# A two-helix minibinder against a Microbacterium helix-turn-helix protein

One phenylalanine on this target, a helix-turn-helix protein from Microbacterium, is touched by both helices of the starting minibinder. It lies at one end of a mostly helical site that combines aromatic rings, small side chains and a few charged groups. All structures and binding changes described here are predictions of a computational model, not experimental observations.

Target sequence: MPRPPASITDPQSAQKAARLGGLLGAARRSVGISQQRLAEQAGVSIGSVAKLEAGRNPEPGFFLVARVVSALSHAMSAPKRSALQADVHAFFQQ

Starting binder, 63 residues: MSDLKRFLIGYFGMVKAKIPPLERRLERRLRENPTEEARRRLRRFRRRKEETIRYFERKIAEA

The predicted pose of the binder on its target:
């Protein structure tokens, strides 16, 4: 929520949302858990997870992403956790 | 301490470091344009902040 709203017709915002959603979805699939299980572990709605992974959230909330990354990290190896953190960190540097 | 716990502590530290500039931006926006919408956004941000801090503290303790 802390970010300004972005238009769904803004191609750069759509590309950023797709990249983040792809990173998080790939991480989830690599650990073998469902979107429902991820939502439960992160304490967020399954709708929020699904929208985030699909790139349909052009302004993902900072705290939503932080919870999702934390939940994924529980099931990931140390190198994969570090790589995921670095990718997500870069997304929020903008 | 486990590798996971060490990672979560580090990641939470990075999340916490990003909070003050985001909060200051919302506070500035409210100061510059004191609408009810701006007040709601700042209140929601602070609520989410506290919820997220409690979440990380629990996950770190469990790891």
């Amino acid at each position: 929520m802390p970010r300004p709203p972005a238009s769904i017709t803004d191609p750069q915002s759509a590309q950023k949302a797709a990249r983040l959603g792809g990173l998080l979805g790939a991480a989830r699939r690599s650990v073998g858990i469902s979107q429902q299980r991820l939502a439960e572990q992160a304490g967020v709605s399954i709708g929020s997870v699904a929208k985030l992974e699909a790139g349909r959230n052009p302004e993902p909330g900072f705290f939503l992403v932080a919870r999702v990354v934390s939940a994924l990290s529980h099931a990931m190896s140390a190198p994969k956790r570090s790589a995921l953190q670095a990718d997500v960190h870069a997304f929020f540097q903008q | 301490m486990s590798d996971l716990k060490r990672f979560l502590i580090g990641y939470f530290g990075m999340v916490k470091a990003k909070i003050p500039p985001l909060e200051r931006r919302l506070e500035r926006r409210l100061r510059e344009n004191p609408t009810e919408e701006a007040r709601r956004r700042l209140r929601r941000f602070r609520r989410r902040k506290e919820e997220t801090i409690r979440y990380f503290e629990r996950k770190i303790a469990e790891a």

That ring is the target's Phe63. Binder helix 1 runs from the target's Arg81 and Ser73 past Val69 to Phe62 and Phe63, while helix 2 covers Phe63, Ala66, Arg67 and Ser70. Each variant carries one mutation in the binder and is compared with the parent sequence, meaning the best design up to that point.

## The face around the target's Ala66 and Ser70

Y11L, in helix 1, is predicted to boost binding greatly. The original tyrosine lies against the target's Ala66, Val69 and Gln85. Leucine keeps Val69 and takes up Ser70 and Phe92, and the binder's Val15 now reaches the target's Phe63 and Phe92. A compact, branched side chain without a hydroxyl probably lets the helix settle better onto this largely nonpolar surface. Leu11 becomes part of the parent sequence.

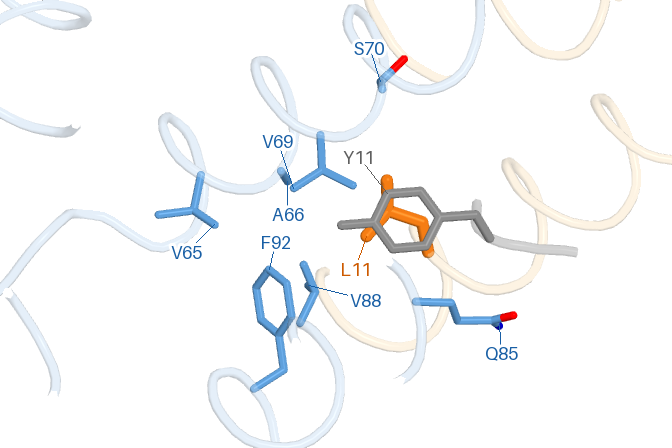
Y11L among target residues including Ala66, Val69, Ser70 and Phe92, with the old side chain in gray, the new one in orange and the target's residues in blue. The close-ups each come from a single predicted structure, whose polar contacts are dashed; some don't hold up in repeat predictions, and the text doesn't count them.

In helix 2, T52W is expected to reduce affinity. Threonine touches only the target's Phe63, whereas tryptophan also covers Ala66 and Arg67. However, the binder's Tyr55 loses its packing and hydrogen bond with the target's Ser70, and the backbone of binder Glu51 loses its hydrogen bond to Arg67. The bulky indole may prop the helix away from the target. Thr52 stays.

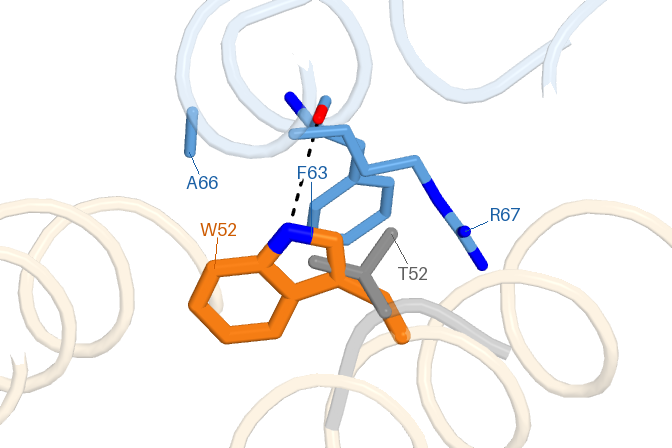
T52W with the target's Phe63, Ala66 and Arg67.

## Along binder helix 1

The charge reversal D3K is predicted to diminish binding. Asp3 only grazes the target's Ala78 and Arg81, and lysine retains just a faint contact with Arg81. Since charges act at a distance, a positive group near that arginine is a plausible cause even without close packing. The parent sequence keeps its aspartate.

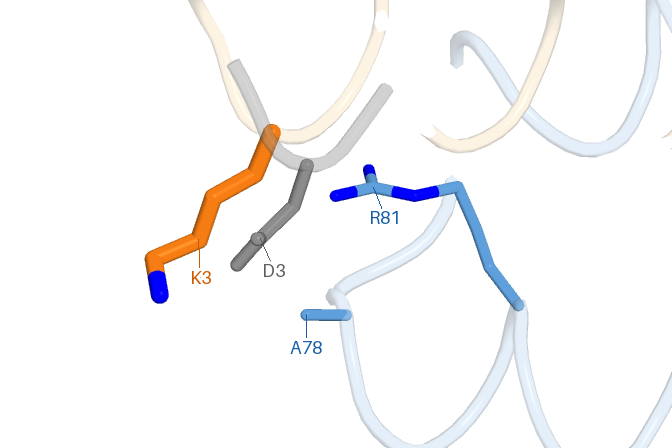
D3K beside the target's Ala78 and Arg81.

A large reduction in affinity is expected from L4P. Leu4 rests on the target's Ser73, His74 and Arg81, of which proline reaches only Arg81. Farther along, binder Val15 parts from the target's Phe92. Proline's short ring apparently cannot cover the same surface, and its constrained backbone may also alter the start of the helix. Leu4 is retained.

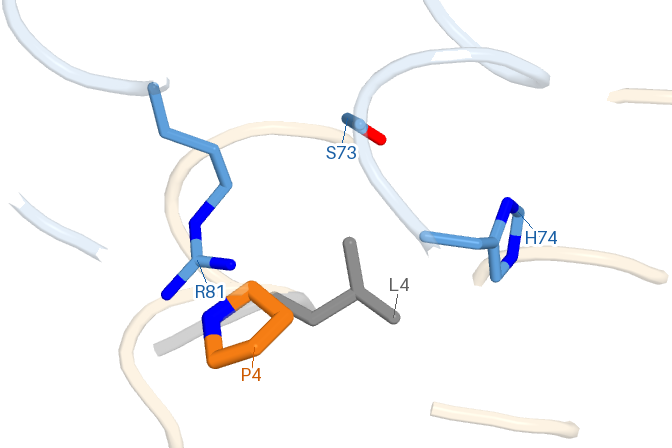
L4P with the target's Ser73, His74 and Arg81.

F7L, one turn along, is predicted to diminish binding sharply. The phenylalanine spans the target's Val69 and Ser73 on one helix and Arg81 and Gln85 on the next. Leucine holds only the latter pair. Being hydrophobic is evidently not enough here, and the ring's breadth seems necessary to bridge both helices. The mutation is dropped.

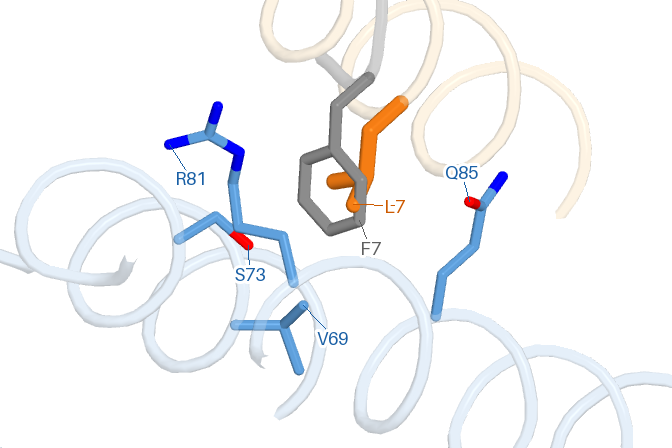
F7L among the target's Val69, Ser73, Arg81 and Gln85.

With K18E, affinity is expected to be greatly reduced. Lys18 lies along the target's Phe62 and Phe92 and hydrogen-bonds to the backbone of Gln94, the last residue of the chain. Glutamate keeps only Phe62, and the binder's Leu11 and Val15 also lose Phe92. Lysine offers a long aliphatic stem for the rings and an amine for backbone oxygen. Glutamate is shorter and cannot donate that bond, which likely accounts for the loss. Lys18 remains.

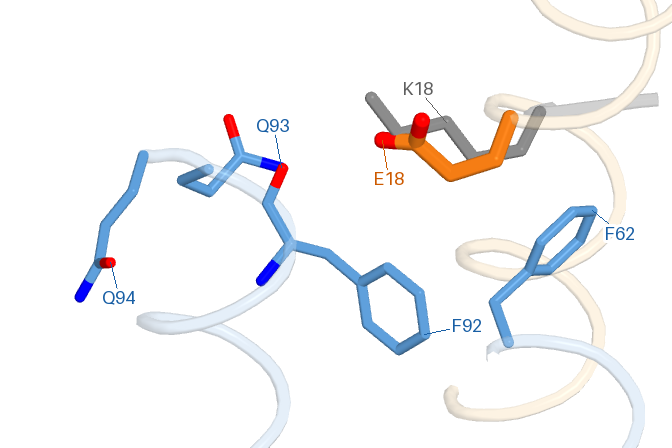
K18E with the target's Phe62, Phe92, Gln93 and Gln94.

R29S leaves predicted binding essentially unchanged. Arg29, far along helix 1, merely brushes the target's Pro5, and serine makes no lasting contact. The arginine seems to contribute little at the interface, and the parent sequence is unaltered.

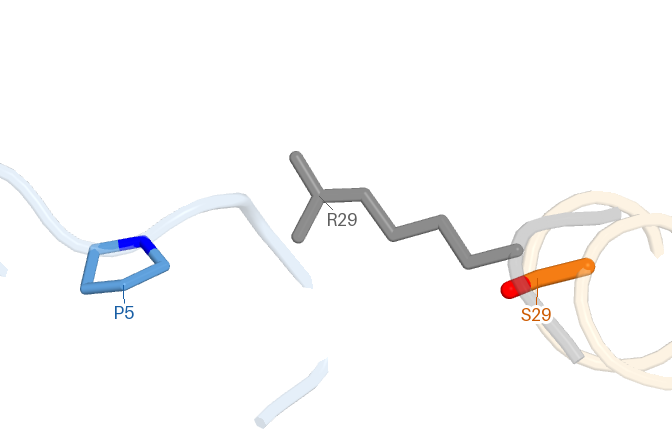
R29S near the target's Pro5.

The L8Y variant is expected to reduce affinity severely. Leu8 packs against the target's Ser70. Tyrosine preserves that contact and adds hydrogen bonds to the Ser70 backbone and to His74. Meanwhile the binder's Leu4 loses the target's Ser73, Leu11 loses Phe92 and Val15 loses Phe63. Accommodating the larger ring may shift the whole helix, costing more in packing than the new bonds return. Leu8 is kept.

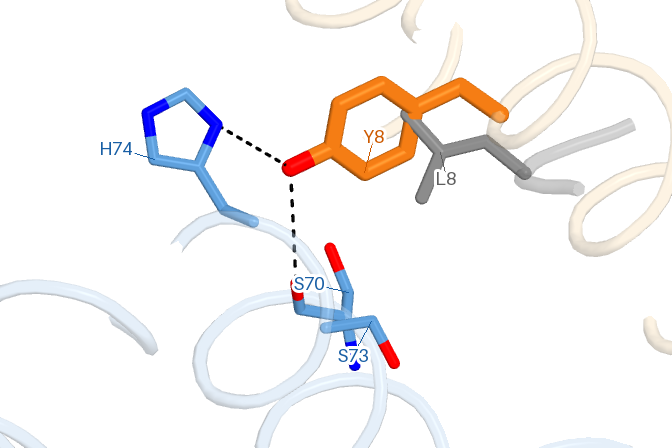
L8Y with the target's Ser70, Ser73 and His74.

G10L is predicted to boost binding. Glycine has no persistent contact with the target, and leucine only skims Gln85, although a salt bridge appears between binder Asp3 and the target's Arg81. So light a touch hardly explains the gain. Leucine favors a helical backbone much more than glycine does, so it may steady the segment carrying Phe7 and Leu11. Leu10 joins Leu11 in the parent sequence.

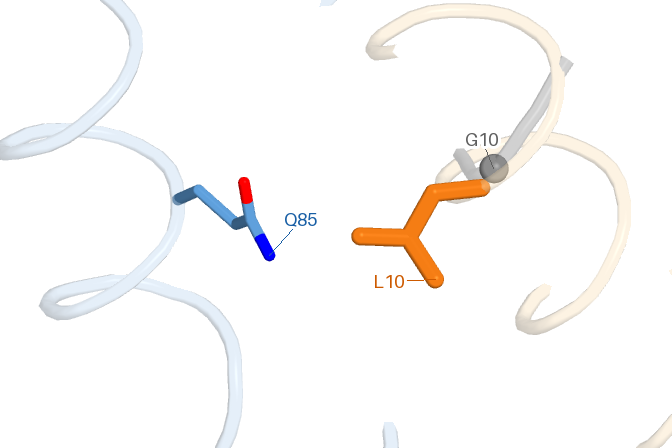
G10L beside the target's Gln85.

## The target's Phe63 and the edges of the site

On helix 2, R48E is expected to reduce affinity. Arginine and glutamate both lie against the target's Phe63, and binder Val15 even gains Phe62, so the contacts do not explain the result. A cation can interact favorably with an aromatic face, and losing that interaction is one possibility. Arg48 stays.

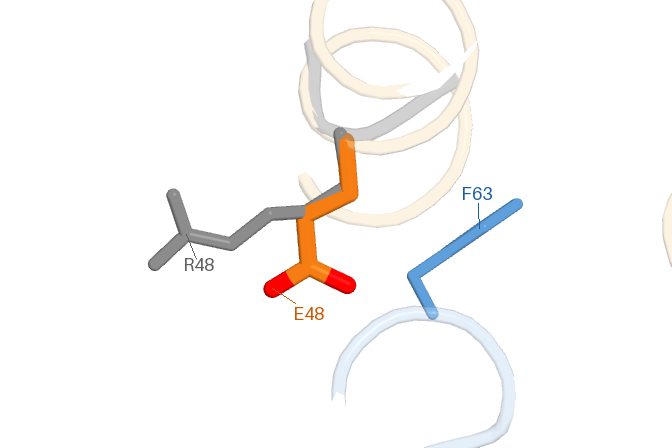
R48E against the target's Phe63.

No appreciable change in affinity is expected for D3E. Both acids pack against the target's Ala78 and form a salt bridge with Arg81. Taken with the lysine variant, this suggests that charge matters more than side-chain length at binder position 3. Asp3 is left in place.

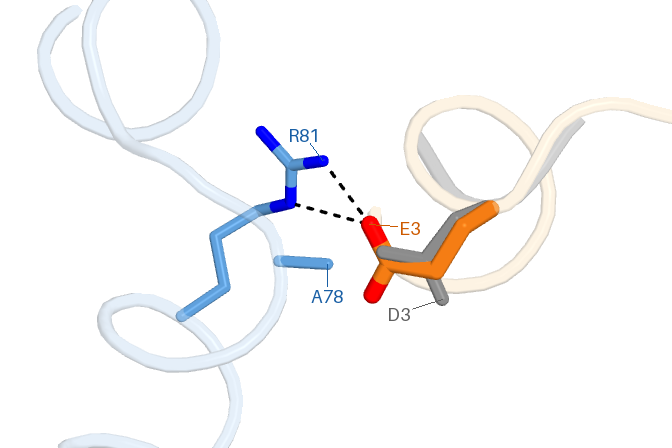
D3E with the target's Ala78 and Arg81.

R29L is predicted to bind about as well as the parent sequence. Neither side chain holds a stable contact with the target. The binder's Val15, Ile19 and Phe45 pick up the target's Phe62, but with no evident benefit. Position 29 thus appears tolerant of charged, polar and nonpolar residues, and the mutation is not adopted.

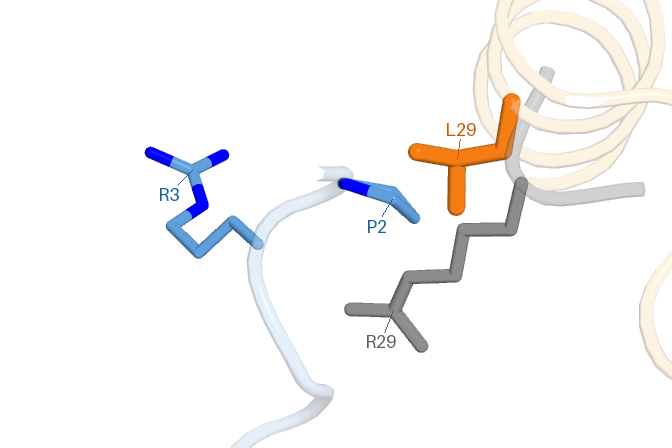
R29L near the target's Pro2 and Arg3.

## Between the target's Phe92 and Phe63

Predicted binding is strongly diminished by L11M. Leu11 contacts the target's Val69, Ser70 and Phe92, and methionine gives up Ser70. Binder Leu8 also loses the target's His74, and Val15 loses Phe92. Methionine is close to leucine in size but unbranched and more flexible. Because the original tyrosine also misses Ser70, the position appears to select for leucine's particular shape. Leu11 is retained.

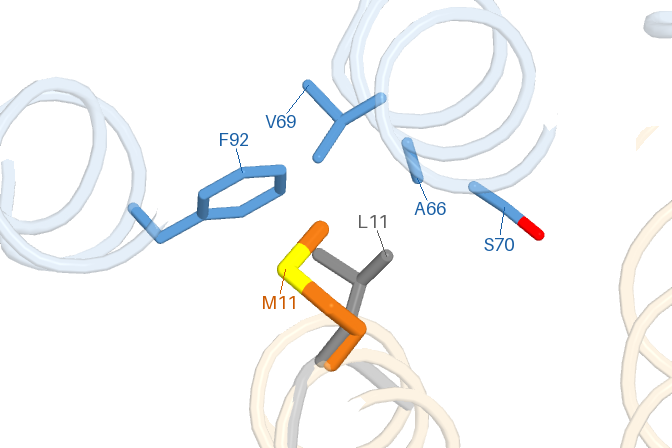
L11M among the target's Ala66, Val69, Ser70 and Phe92.

T52F is expected to reduce affinity. The ring adds the target's Ala66 to threonine's contact with Phe63, and binder Val15 gains Phe62. As with tryptophan, though, binder Tyr55 loses its packing and hydrogen bond at Ser70, here bonding to the backbone of the target's Gln41 instead. The salt bridge from binder Asp3 to Arg81 also disappears. Both aromatic residues disturb Tyr55, which suggests that position 52 has little spare room. Threonine is kept.

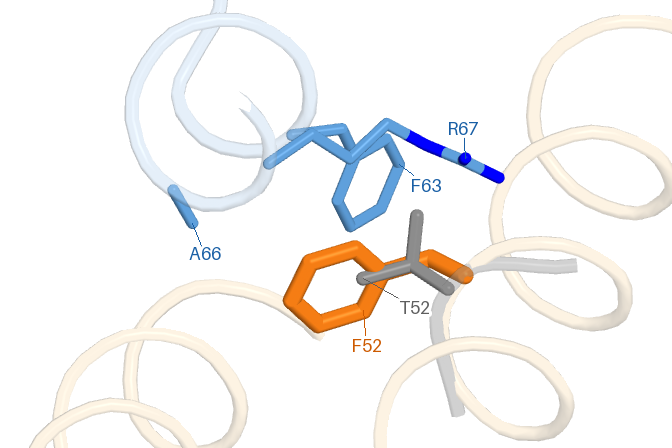
T52F with the target's Phe63, Ala66 and Arg67.

The R48F mutation is predicted to diminish binding. Phenylalanine packs against the target's Phe63 just as arginine does, while the distant salt bridge between binder Asp3 and target Arg81 is lost. Local contacts again offer no explanation. Glutamate and phenylalanine both remove a positive charge, so that charge may be what favors Arg48, which remains.

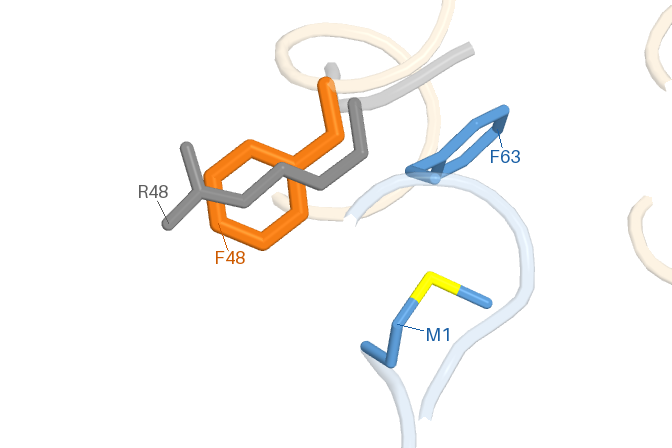
R48F with the target's Phe63 and Met1.

## From the target's Glu59 loop to Ser70

L22F, in helix 1, is expected to enhance affinity. Leucine touches only the target's Phe62, whereas phenylalanine extends to Glu59 and Pro60 in the adjoining loop. Around it, binder Ile19 gains Phe62, Phe45 gains Pro60 and Arg25 forms a salt bridge with Glu59, although Val15 loses Phe63. A flat ring suits proline and aromatic neighbors, and this edge of the site seems to have space for one. Phe22 enters the parent sequence.

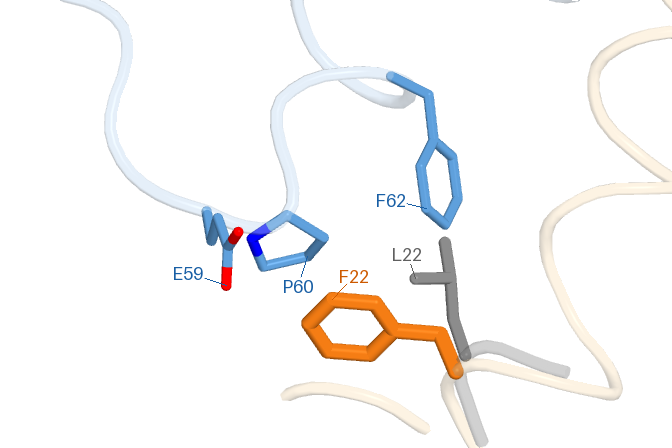
L22F with the target's Glu59, Pro60 and Phe62.

For K49M, in helix 2, the prediction is little change in binding. Methionine turns lysine's glancing contact with the target's Phe63 into closer packing, and binder Val15 gains Phe62 and Phe63. In exchange, binder Phe22 leaves Glu59 and Pro60, and the salt bridge from Arg25 to Glu59 is lost. These changes may roughly cancel. Lys49 stays.

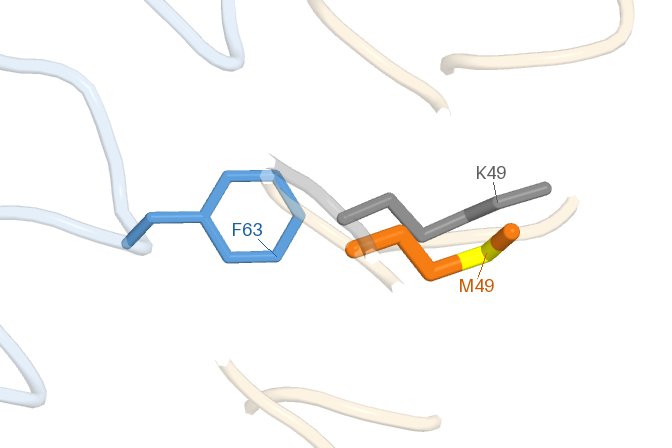
K49M beside the target's Phe63.

F56M is expected to leave affinity about the same. Phe56 rests on the target's Ala66 and Ser70, which methionine only just reaches. The backbone of binder Glu51 gains a hydrogen bond to the target's Arg67, while Tyr55 bonds to the Gln41 backbone and packs against Ala42. On helix 1, Leu8 loses His74, Leu11 loses Ser70 and Lys18 loses a hydrogen bond to the Phe92 backbone. The interface appears to rearrange without net gain, and Phe56 is retained.

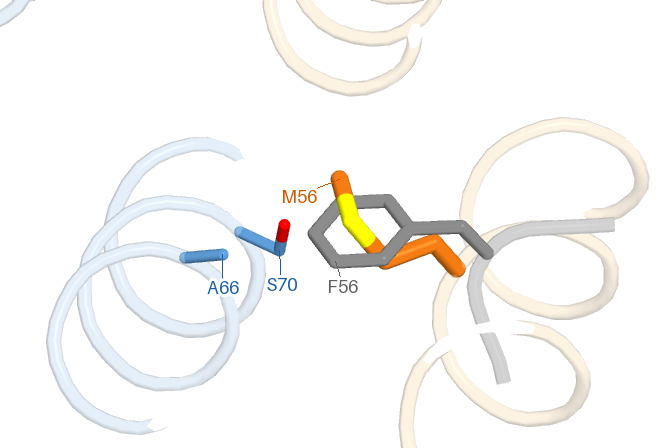
F56M with the target's Ala66 and Ser70.

## The assembled interface

The best design overall carries G10L, Y11L and L22F, all in helix 1. It is predicted to bind far better than the starting binder, and its interface is modelled with confidence.

Final binder: MSDLKRFLILLFGMVKAKIPPFERRLERRLRENPTEEARRRLRRFRRRKEETIRYFERKIAEA

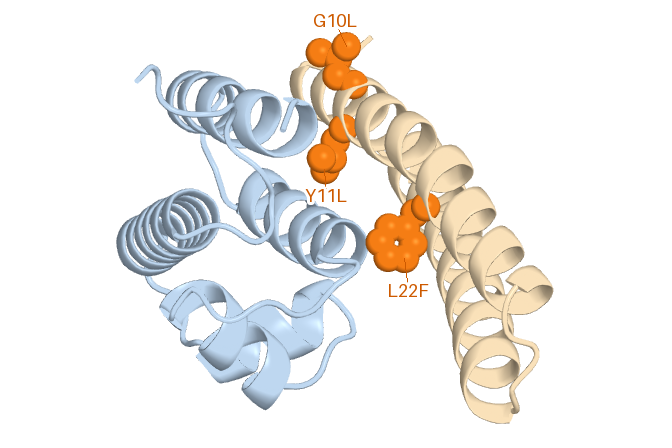
The whole final complex, with the target in pale blue, the binder in pale orange and the side chains that differ from the start as orange spheres.

## What the predictions favor on this target

The predictions favor a closely fitted nonpolar stripe along binder helix 1. It consists of Leu4 against the target's Ser73, His74 and Arg81, Phe7 bridging Val69 and Ser73 to Arg81 and Gln85, Leu8 over Ser70 and His74, and Leu11 among Ala66, Val69, Ser70 and Phe92. Shape appears decisive here, since proline at 4, leucine at 7, tyrosine at 8, and tyrosine or methionine at 11 are all strongly disfavored.

Beyond that stripe, the modelled interface prefers a helix-forming leucine to glycine at binder position 10, and an aromatic ring at 22 beside the target's Pro60 and Phe62. It favors a long, positive side chain at 18 that can cross Phe62 and Phe92 and bond to the backbone at the target's C-terminus. Either acid serves at position 3, opposite Arg81. Charge reversal is best avoided at both 3 and 18.

On helix 2, the predictions favor arginine at 48 and a small residue such as threonine at 52, both against the target's Phe63, with binder Tyr55 left free to engage Ser70. Aromatic replacements at 48 and 52 are disfavored, as is glutamate at 48, while binder positions 29, 49 and 56 tolerate the substitutions tried. Extra contacts from a new side chain are not enough in themselves, and are best avoided when they pull neighboring binder residues off the target.